# Maturing a Minibinder Against the Monooxygenase YgiN

## The starting pose

The target is YgiN, a quinol monooxygenase from Gammaproteobacteria. The binder is an 87-residue helical minibinder. Structures and binding effects alike are computed from models here; none of them is measured.

Target sequence: MIYLVATIKTKPGCRDKVLSELLRVQPTVKKEEGCLQYEPLVDEVKLVPRQADYREDVVTVVEQWASVAHLEAHFATAHMQEYGQVVEPWVADVSLQLLRENID

Starting design: SSKEDAIEEIIAHLSPAQLREVLAEYRRMGEAKGLIGPLRWFNLLLLTAERGVAALEDPSVSEAEKAEYRAVIPKLFRAIRQELAAN

The predicted pose of the binder on its target:
């Protein structure tokens, strides 16, 4: 079981374009073997204490995969390759945070 | 295609050293096409494949994990070839 938080910083004015492309591929990604969660999200206005400031040009994708190998196979799918090509001119940075339960 | 399926089968039986040679060739081809930028999907695939091949020789990686890498590596290589063909 592995979790991924993908933080996509877009160029100014491009957030909704990148979000739209992620939402377009989301149903196909959810059908991939080992995909347990795939949610493209944007920041919420400040509603709770300790909430970080709103980020205007960021899309966050919250993901859960059965294994790292399933996540790696996801990168290799035709729909993700097409996604990457389409959004490339709109993306300024990508950060991946891979997370697991700490079970000893 | 059956051609890509045949190549994928060959990749599945290569040694780690042979896999690194193939990835080095893919990297040279990607460089020639301008695909190596840090935000390019080609670069994500190439780096992912290189890490997977290195894991096959890492004594700290379990045999179960190595088997998973062996299964995904041919798919990563196929995706890299698709990036090269599309550009």
């Amino acid at each position: 079981m592995i979790y991924l938080v993908a933080t996509i910083k877009t160029k100014p004015g491009c957030r909704d374009k990148v979000l739209s492309e992620l939402l377009r591929v989301q149903p196909t990604v959810k059908k991939e073997e080992g995909c347990l969660q795939y949610e493209p999200l944007v920041d919420e206005v400040k509603l709770v204490p300790r909430q970080a400031d709103y980020r205007e040009d960021v899309v966050t994708v919250v993901e859960q995969w059965a294994s790292v190998a399933h996540l790696e196979a996801h990168f290799a799918t035709a729909h993700m390759q097409e996604y990457g090509q389409v959004v490339e001119p709109w993306v300024a940075d990508v950060s991946l945070q891979l997370l697991r339960e700490n079970i000893d | 295609s059956s051609k890509e399926d045949a190549i994928e089968e060959i990749i599945a039986h290569l040694s780690p050293a042979q896999l690194r040679e193939v990835l080095a060739e893919y990297r040279r081809m990607g460089e020639a096409k301008g695909l190596i930028g840090p935000l390019r999907w080609f670069n994500l695939l190439l780096l992912t494949a290189e890490r997977g091949v290195a894991a096959l020789e890492d004594p700290s990686v379990s045999e179960a994990e190595k088997a998973e890498y062996r299964a995904v590596i041919p798919k990563l290589f196929r995706a890299i070839r698709q990036e090269l063909a599309a550009n």

The binder sits on a target surface built from a helical stretch (Val68 to Glu88) and a nearby strand (Ala92 to Val94). The surface mixes greasy residues, such as Phe75, Ala76 and Met80, with acidic ones: Glu72, Glu88 and Asp93.

Three parts of the binder meet it. In a loop, Leu39 rests on target Ala92 and Asp93, while Arg40 forms a salt bridge with target Glu88. In helix 3, Trp41 spreads over Phe75, Met80, Gln81, Tyr83 and Gly84 and hydrogen-bonds to the backbone of Phe75. Leu44 and Leu45 also cover Phe75, Thr48 touches Glu72, and Arg51 forms a salt bridge with Glu72. In helix 4, Glu68, Val72 and Ala79 lie along Ala69, Glu72, Ala73 and Ala76, and Glu83 hydrogen-bonds to Gln81.

This design is the first baseline. Each variant is compared with the current baseline and replaces it only if it is predicted to bind better.

## The Leu39 loop and the helix 4 face

The first variant combines three substitutions: Leu39 to Ile in the loop, and Val72 to Pro and Ala79 to Val in helix 4. Together they are predicted to be strongly deleterious, so the baseline stays. Before the change, Leu39 covers Ala92 and Asp93, Val72 covers Glu72 and Ala73, and Ala79 sits on Ala76 while its backbone hydrogen-bonds to Gln81. Afterwards the model finds no reliable placement for the binder. Proline disrupts helices, so Pro72 is a plausible contributor, but the three effects cannot be separated.

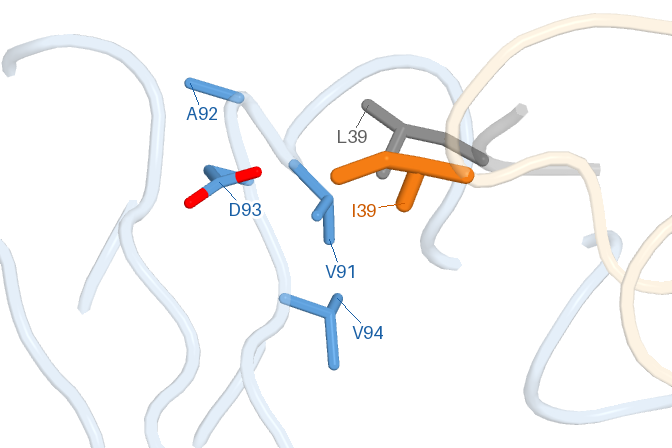
Leu39 to Ile, laid onto the earlier design's pose, near target Val91, Ala92, Asp93 and Val94; old side chain gray, new one orange, target residues blue. Each close-up shows one of several predicted models, with close polar atoms joined by dashes; a bond that most other predictions lack is treated as absent in the text.

The next variant has one substitution, Gln82 to Tyr, near the end of helix 4. It is a better predicted binder and becomes the baseline. Gln82 makes only slight contact with target Gln81, whereas Tyr82 packs against it. The larger aromatic side chain probably helps by covering more of that residue.

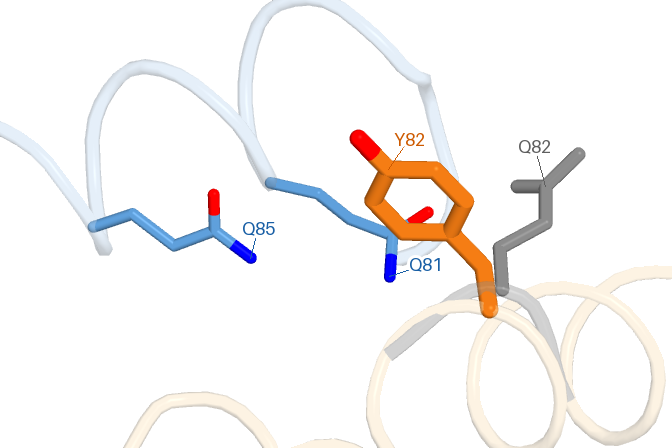
Gln82 to Tyr, with target Gln81 and Gln85.

Another variant brings Leu39 to Ile together with Leu44 to Met in helix 3 and Leu76 to Pro in helix 4. Predicted affinity falls sharply, and the baseline is unchanged. Leu39 and Leu44 start with firm contacts, on Ala92 and Asp93 and on Phe75 respectively, while Leu76 only grazes Glu72 and Ala76. The modelled complex is no longer well defined, so new contacts cannot be read. A proline within helix 4 may again be part of the problem, though no single substitution can be blamed.

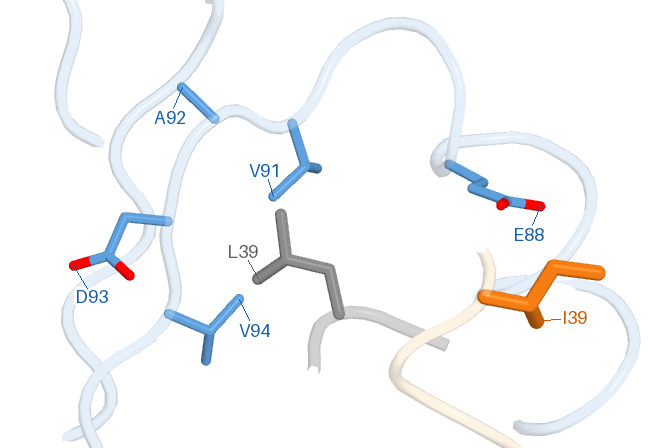
Leu39 to Ile, laid onto the earlier design's pose, near target Glu88, Val91, Ala92, Asp93 and Val94.

Now helix 4 takes Val72 to Tyr and Ala79 to Arg, and the C-terminal residue changes from Asn87 to Asp. The set is expected to hurt binding badly, and the baseline holds. Val72 lies on Glu72 and Ala73, Ala79 sits against Ala76, and Asn87 is a marginal neighbour of Gln85. None of the replacements can be placed with confidence. Two much larger side chains on a closely packed helix face may be hard to accommodate, but the model does not show which matters.

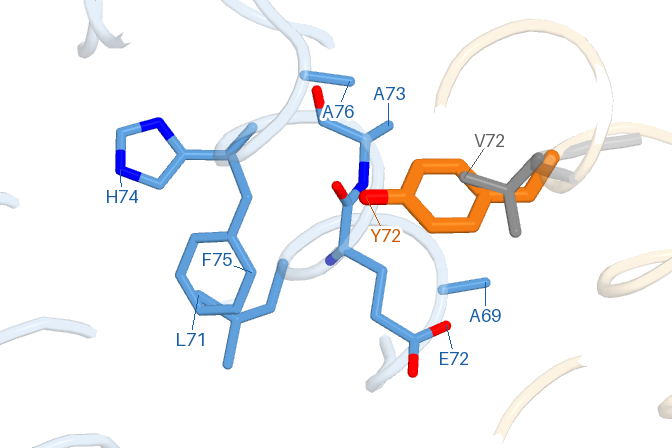
Val72 to Tyr, laid onto the earlier design's pose, with target Ala69, Leu71, Glu72, Ala73, His74, Phe75 and Ala76.

A gentler pair in the same helix is Val72 to Ile with Glu83 to Gln. This variant is predicted to bind more tightly, and both substitutions carry forward. Ile72 moves its contact from Glu72 and Ala73 to Ala69, and Gln83 keeps the hydrogen bond to Gln81. Elsewhere, binder Glu68 gains a hydrogen bond to Ser67 and binder Tyr69 gains one to Glu72, while Ala79 loses its backbone hydrogen bond and Tyr82 loosens its hold on Gln81. One possible benefit is that glutamine removes a negative charge facing an acid-rich surface, but the pair is not tested apart.

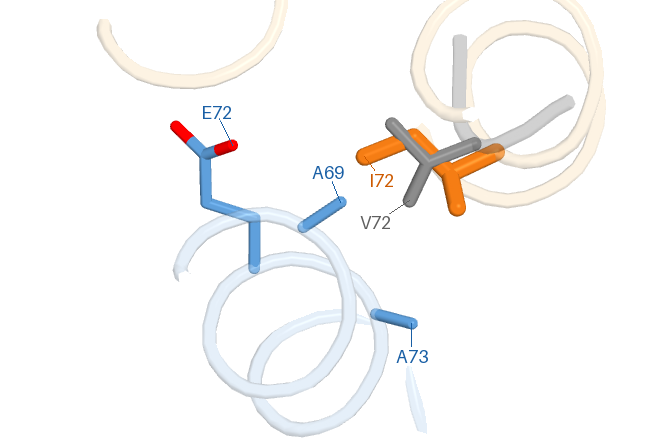
Val72 to Ile, with target Ala69, Glu72 and Ala73.

## The loop around Glu88

The loop next receives Leu39 to Asp and Arg40 to Lys. The pair is predicted to be strongly deleterious, and the baseline remains. In the current baseline Leu39 covers Ala92, Asp93 and Val94; Asp39 touches only Asp93. Lys40 preserves both the contact and the salt bridge with Glu88. The likelier weak point is therefore position 39, where an acid replaces a greasy side chain and meets another acid, though this remains an inference from a paired change.

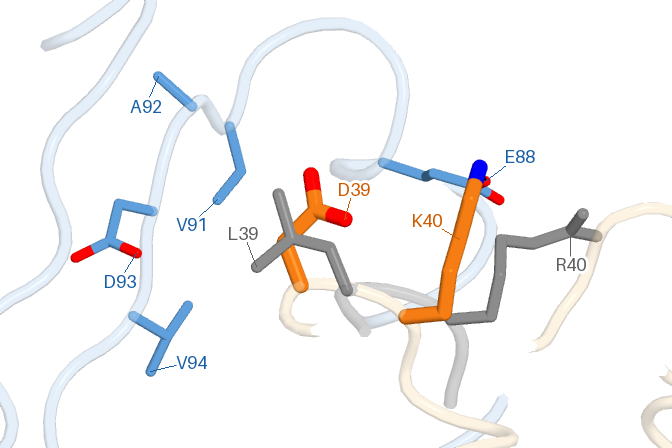
Leu39 to Asp and Arg40 to Lys, with target Glu88, Val91, Ala92, Asp93 and Val94.

Arg40 to Val is then combined with two helix 3 substitutions, Leu45 to Ile and Thr48 to Arg. The trio is a far poorer predicted binder and is set aside. Arg40 pairs with Glu88, Leu45 packs on Phe75, Ala76 and Gln81, and Thr48 rests on Glu72. The model gives no trustworthy pose for the variant. Valine carries no charge and cannot form the salt bridge to Glu88, which may contribute, but the other two substitutions could matter as much.

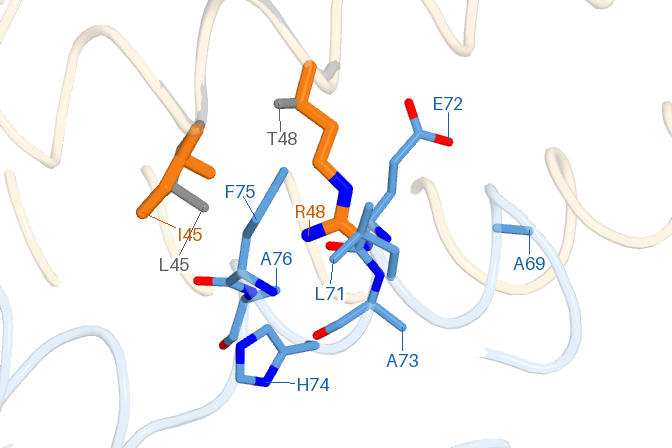
Leu45 to Ile and Thr48 to Arg, laid onto the earlier design's pose, with target Ala69, Leu71, Glu72, Ala73, His74, Phe75 and Ala76.

Also in the loop, Ile36 to Thr is tried alone. It is predicted to be neutral, so the baseline is kept. Neither side chain makes steady contact with the target, which fits the absence of a clear effect.

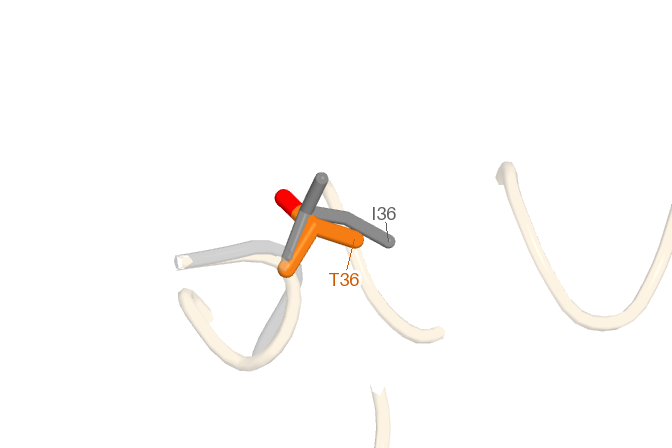
Ile36 to Thr, with no target residue close enough to be drawn.

## Where helices 3 and 4 meet Glu72 and Gln81

The following variant changes Thr48 to Ala in helix 3, and Ile72 to Met and Gln83 to Asn in helix 4. It is predicted to bind much more weakly, and the baseline does not move. Yet many contacts survive: Ala48 still touches Glu72, Met72 keeps Ala69 and adds Ala73, and Asn83 retains the hydrogen bond to Gln81. Leu76 even gains contact with Ala76. On the other side, Glu68 leaves Ala69 and Tyr69 loses its hydrogen bond to Glu72. These shifts do not clearly account for so large a drop.

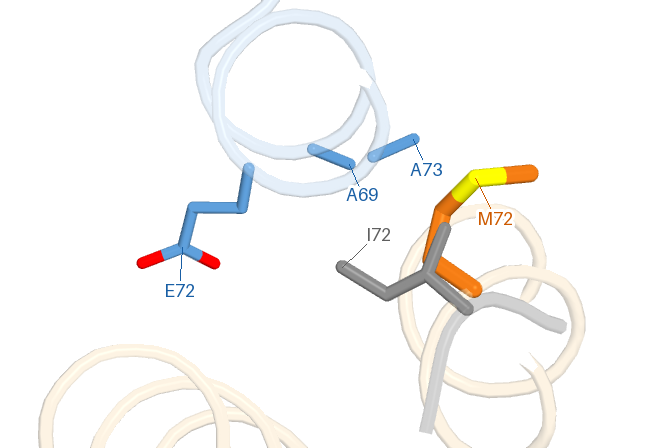
Ile72 to Met, with target Ala69, Glu72 and Ala73.

Three substitutions now fall on the greasy side of the interface: Trp41 to Phe and Leu44 to Phe in helix 3, and Ala79 to Met in helix 4. Predicted affinity falls steeply, and the baseline stands. Trp41 has the broadest contact area in the interface plus its hydrogen bond to the Phe75 backbone; Leu44 packs on Phe75 and Ala79 on Ala76. The changed version has no dependable pose. Phenylalanine is aromatic like tryptophan but has no side-chain group for that hydrogen bond, a likely cost, although the three changes are inseparable.

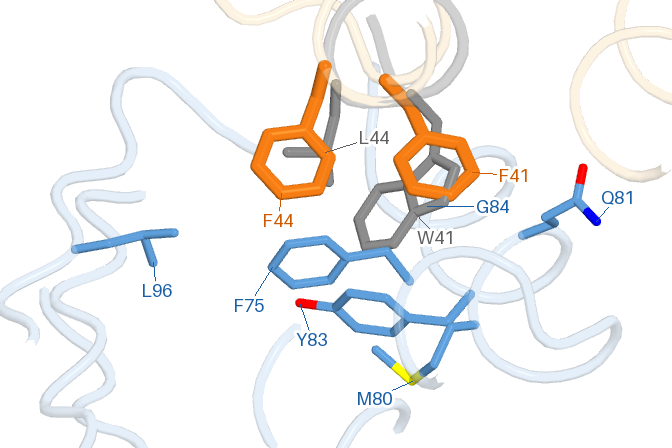
Trp41 to Phe and Leu44 to Phe, laid onto the earlier design's pose, with target Phe75, Met80, Gln81, Tyr83, Gly84 and Leu96.

Ile7 to Arg in helix 1 is paired with Arg40 to Thr in the loop. This variant is expected to hurt binding severely, and neither change is kept. Ile7 has no steady target contact, whereas Arg40 holds its salt bridge with Glu88. The model cannot dock the result convincingly. Uncharged threonine cannot replace that salt bridge, which offers one reason, but Arg7 might also disturb the binder itself.

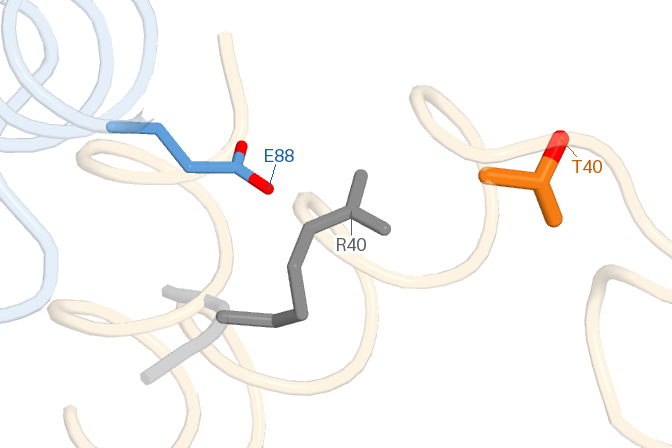
Arg40 to Thr, laid onto the earlier design's pose, with target Glu88.

The next set joins Gly52 to Ser in helix 3 with Ile72 to Val and Tyr82 to Gln in helix 4; the last two restore the original residues. The combination is predicted to be beneficial and becomes the baseline. Gly52 has no steady contact, but Ser52 hydrogen-bonds to Glu72. Val72 returns to Glu72 and Ala73, and Gln82 now hydrogen-bonds to Gln81, which Tyr82 had come to touch only weakly. Leu76 also gains Glu72, while Glu68 loses Ala69 and Tyr69 loses its hydrogen bond. The added polar contacts may explain the gain, but credit belongs to the set as a whole.

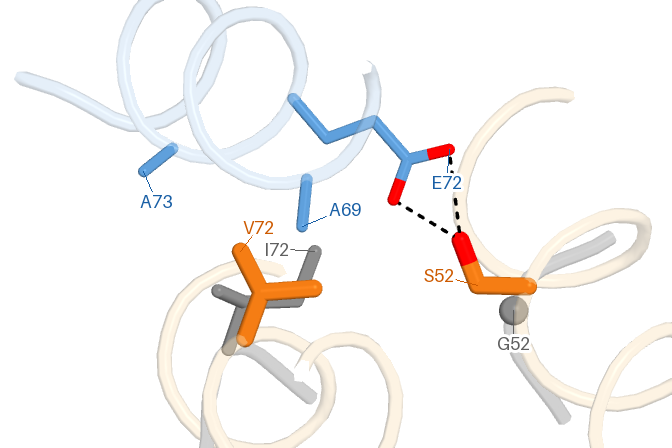
Ile72 to Val and Gly52 to Ser, with target Ala69, Glu72 and Ala73.

## Leu39, Leu44 and Ala79 at close range

Leu39 to Glu in the loop is combined with Val72 to Leu in helix 4. The pair is predicted to be strongly deleterious, and the baseline is retained. Leu72 keeps Val72's contacts with Glu72 and Ala73, but Glu39 loses steady contact with Ala92, Asp93 and Val94. Around them, Ser52 drops its hydrogen bond to Glu72, Tyr69 and Leu76 also leave that residue, and Leu45 picks up Gln81. A negative side chain near Asp93 is probably unfavourable, though Leu72 may share the blame.

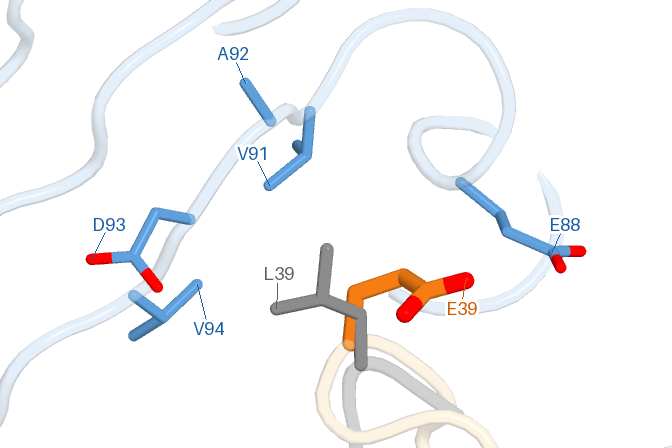
Leu39 to Glu, with target Glu88, Val91, Ala92, Asp93 and Val94.

In helix 3, Leu44 to Tyr is tested alone. It is a poorer predicted binder, by a clear but not drastic margin, and the baseline stays. Tyr44 keeps Leu44's contact with Phe75 and adds Leu96. In exchange, Leu39 loses Val94, Trp41 loses Tyr83 and Leu45 loses Ala76. The bulkier tyrosine seems to gain its own contact at its neighbours' expense.

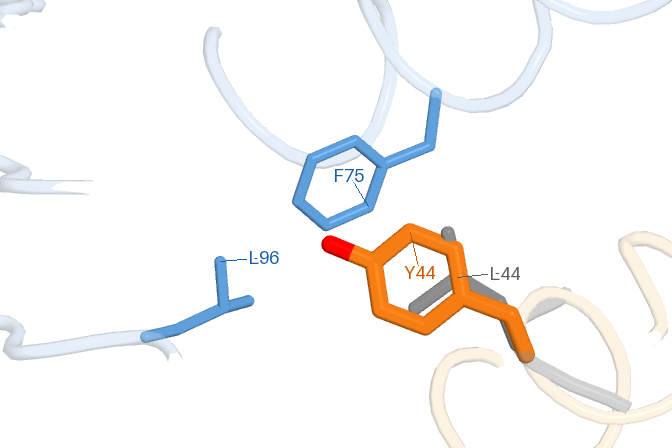
Leu44 to Tyr, with target Phe75 and Leu96.

Ala79 to Thr, in helix 4, is another single substitution. Predicted affinity drops heavily, and the alanine is kept. Ala79 packs on Ala76; with Thr79, no firm pose emerges. Threonine is both larger and more polar than alanine, so a tight, greasy contact is a reasonable explanation.

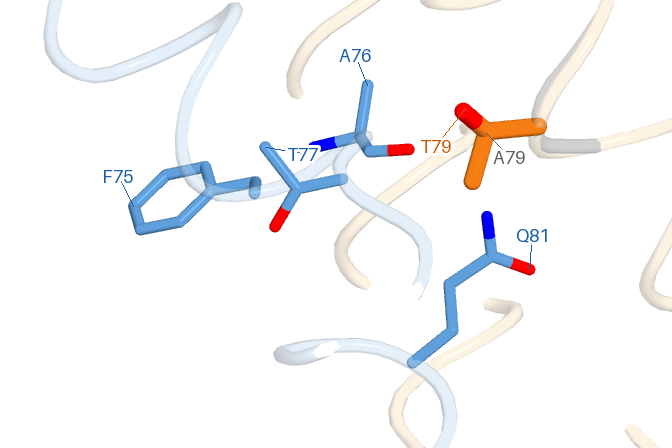
Ala79 to Thr, laid onto the earlier design's pose, with target Phe75, Ala76, Thr77 and Gln81.

## The loop edge and the helix 3 core

Leu39 to Lys in the loop now joins Ser52 to Trp in helix 3. The two are expected to hurt binding greatly, and the baseline persists. They replace the leucine that covers Ala92, Asp93 and Val94 and the serine that hydrogen-bonds to Glu72. The predicted arrangement is too uncertain to interpret. Tryptophan is far larger than serine and may not fit, but lysine's part cannot be ruled out.

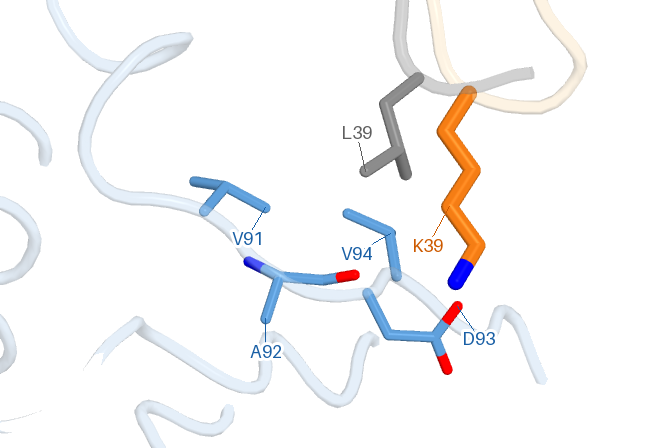
Leu39 to Lys, laid onto the earlier design's pose, with target Val91, Ala92, Asp93 and Val94.

Leu45 to Trp changes helix 3 alone. It is predicted to be highly deleterious, leaving the baseline in place. Leu45 nestles against Phe75 and Ala76, and the tryptophan version yields no secure pose. The extra bulk is probably too much for this position.

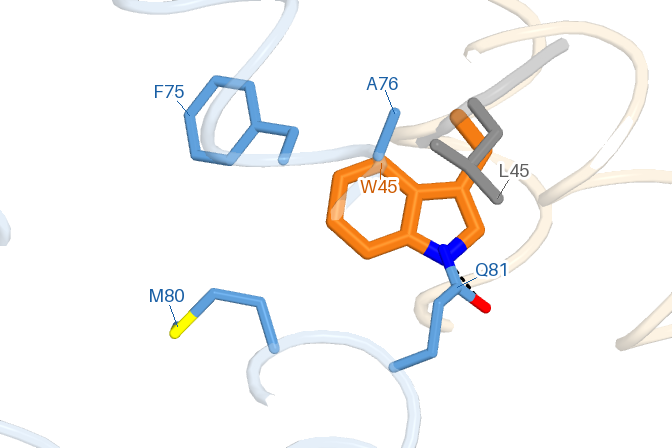
Leu45 to Trp, with target Phe75, Ala76, Met80 and Gln81.

Finally, Leu39 to Trp and Trp41 to Leu place the large aromatic two positions earlier, in the loop instead of helix 3. The variant is predicted to bind far more weakly and is not adopted. Trp39 shifts to Glu88 and Val91, abandoning Ala92, Asp93 and Val94. Leu41 touches only Gln81 and lacks the hydrogen bond to the Phe75 backbone. Leucine is too small to replace tryptophan's broad coverage, a likely reason for at least part of the loss.

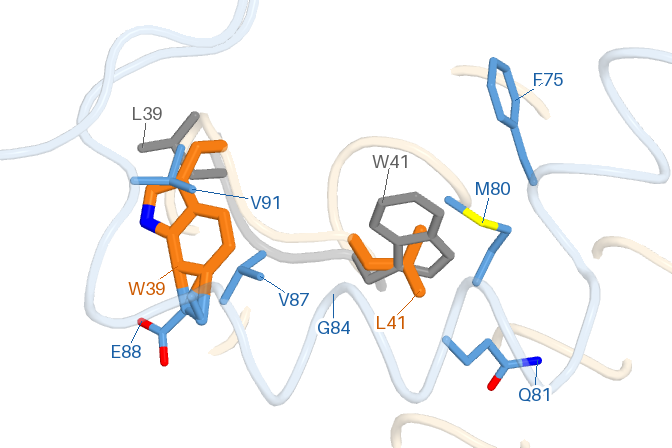
Leu39 to Trp and Trp41 to Leu, with target Phe75, Met80, Gln81, Gly84, Val87, Glu88 and Val91.

## The final design

The last baseline is the best design overall, and it is predicted to bind far more tightly than the starting one. Because positions 72 and 82 return to their original residues, it differs from the start by just two substitutions: Gly52 to Ser and Glu83 to Gln.

Final design: SSKEDAIEEIIAHLSPAQLREVLAEYRRMGEAKGLIGPLRWFNLLLLTAERSVAALEDPSVSEAEKAEYRAVIPKLFRAIRQQLAAN

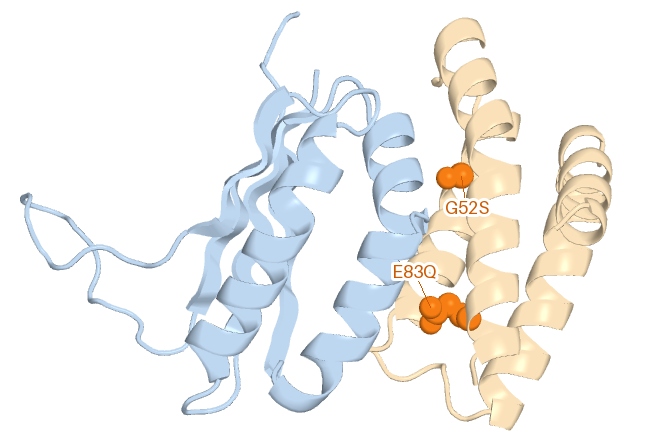
The whole final complex, with the target pale blue, the binder pale orange and the side chains that differ from the start as orange spheres.

## What this target wants from a binder

The predictions favor a greasy core flanked by charged and polar contacts. At the core, Trp41 covers Phe75, Met80, Gln81, Tyr83 and Gly84 and hydrogen-bonds to the Phe75 backbone. Both replacements, Phe and Leu, appear in losing combinations, so keeping tryptophan is the safer choice, not a proven need. Leu44 and Leu45 support it with medium-sized greasy side chains. The single tests speak against Tyr at 44 and, more strongly, Trp at 45.

At the loop edge, leucine is favored at position 39, against Ala92, Asp93 and Val94. Ile, Asp, Glu, Lys and Trp all coincide with large predicted losses, but always alongside other changes. Position 40 favors a positive charge facing Glu88. Lysine keeps the salt bridge in a variant that still fares badly, so arginine is the tested choice to retain.

Along helix 4, position 79 calls for something small: Thr fails alone, and Val, Arg and Met fail in company. Position 72 accepts Val or Ile in improving combinations; Pro, Tyr, Met and Leu appear only in poor ones. Prolines within this helix are best avoided.

Around Glu72 and Gln81, modest polar side chains look useful. Ser52 and Gln83 each arrive in improving sets, without individual proof. Position 82 depends on context: Tyr helps on its own early on, yet Gln returns in a later improving set. Keeping a contact is also no guarantee, since Asn83 retains its hydrogen bond in a variant with much weaker predicted binding. The best-supported strategy is to preserve the greasy core and add small polar contacts around it.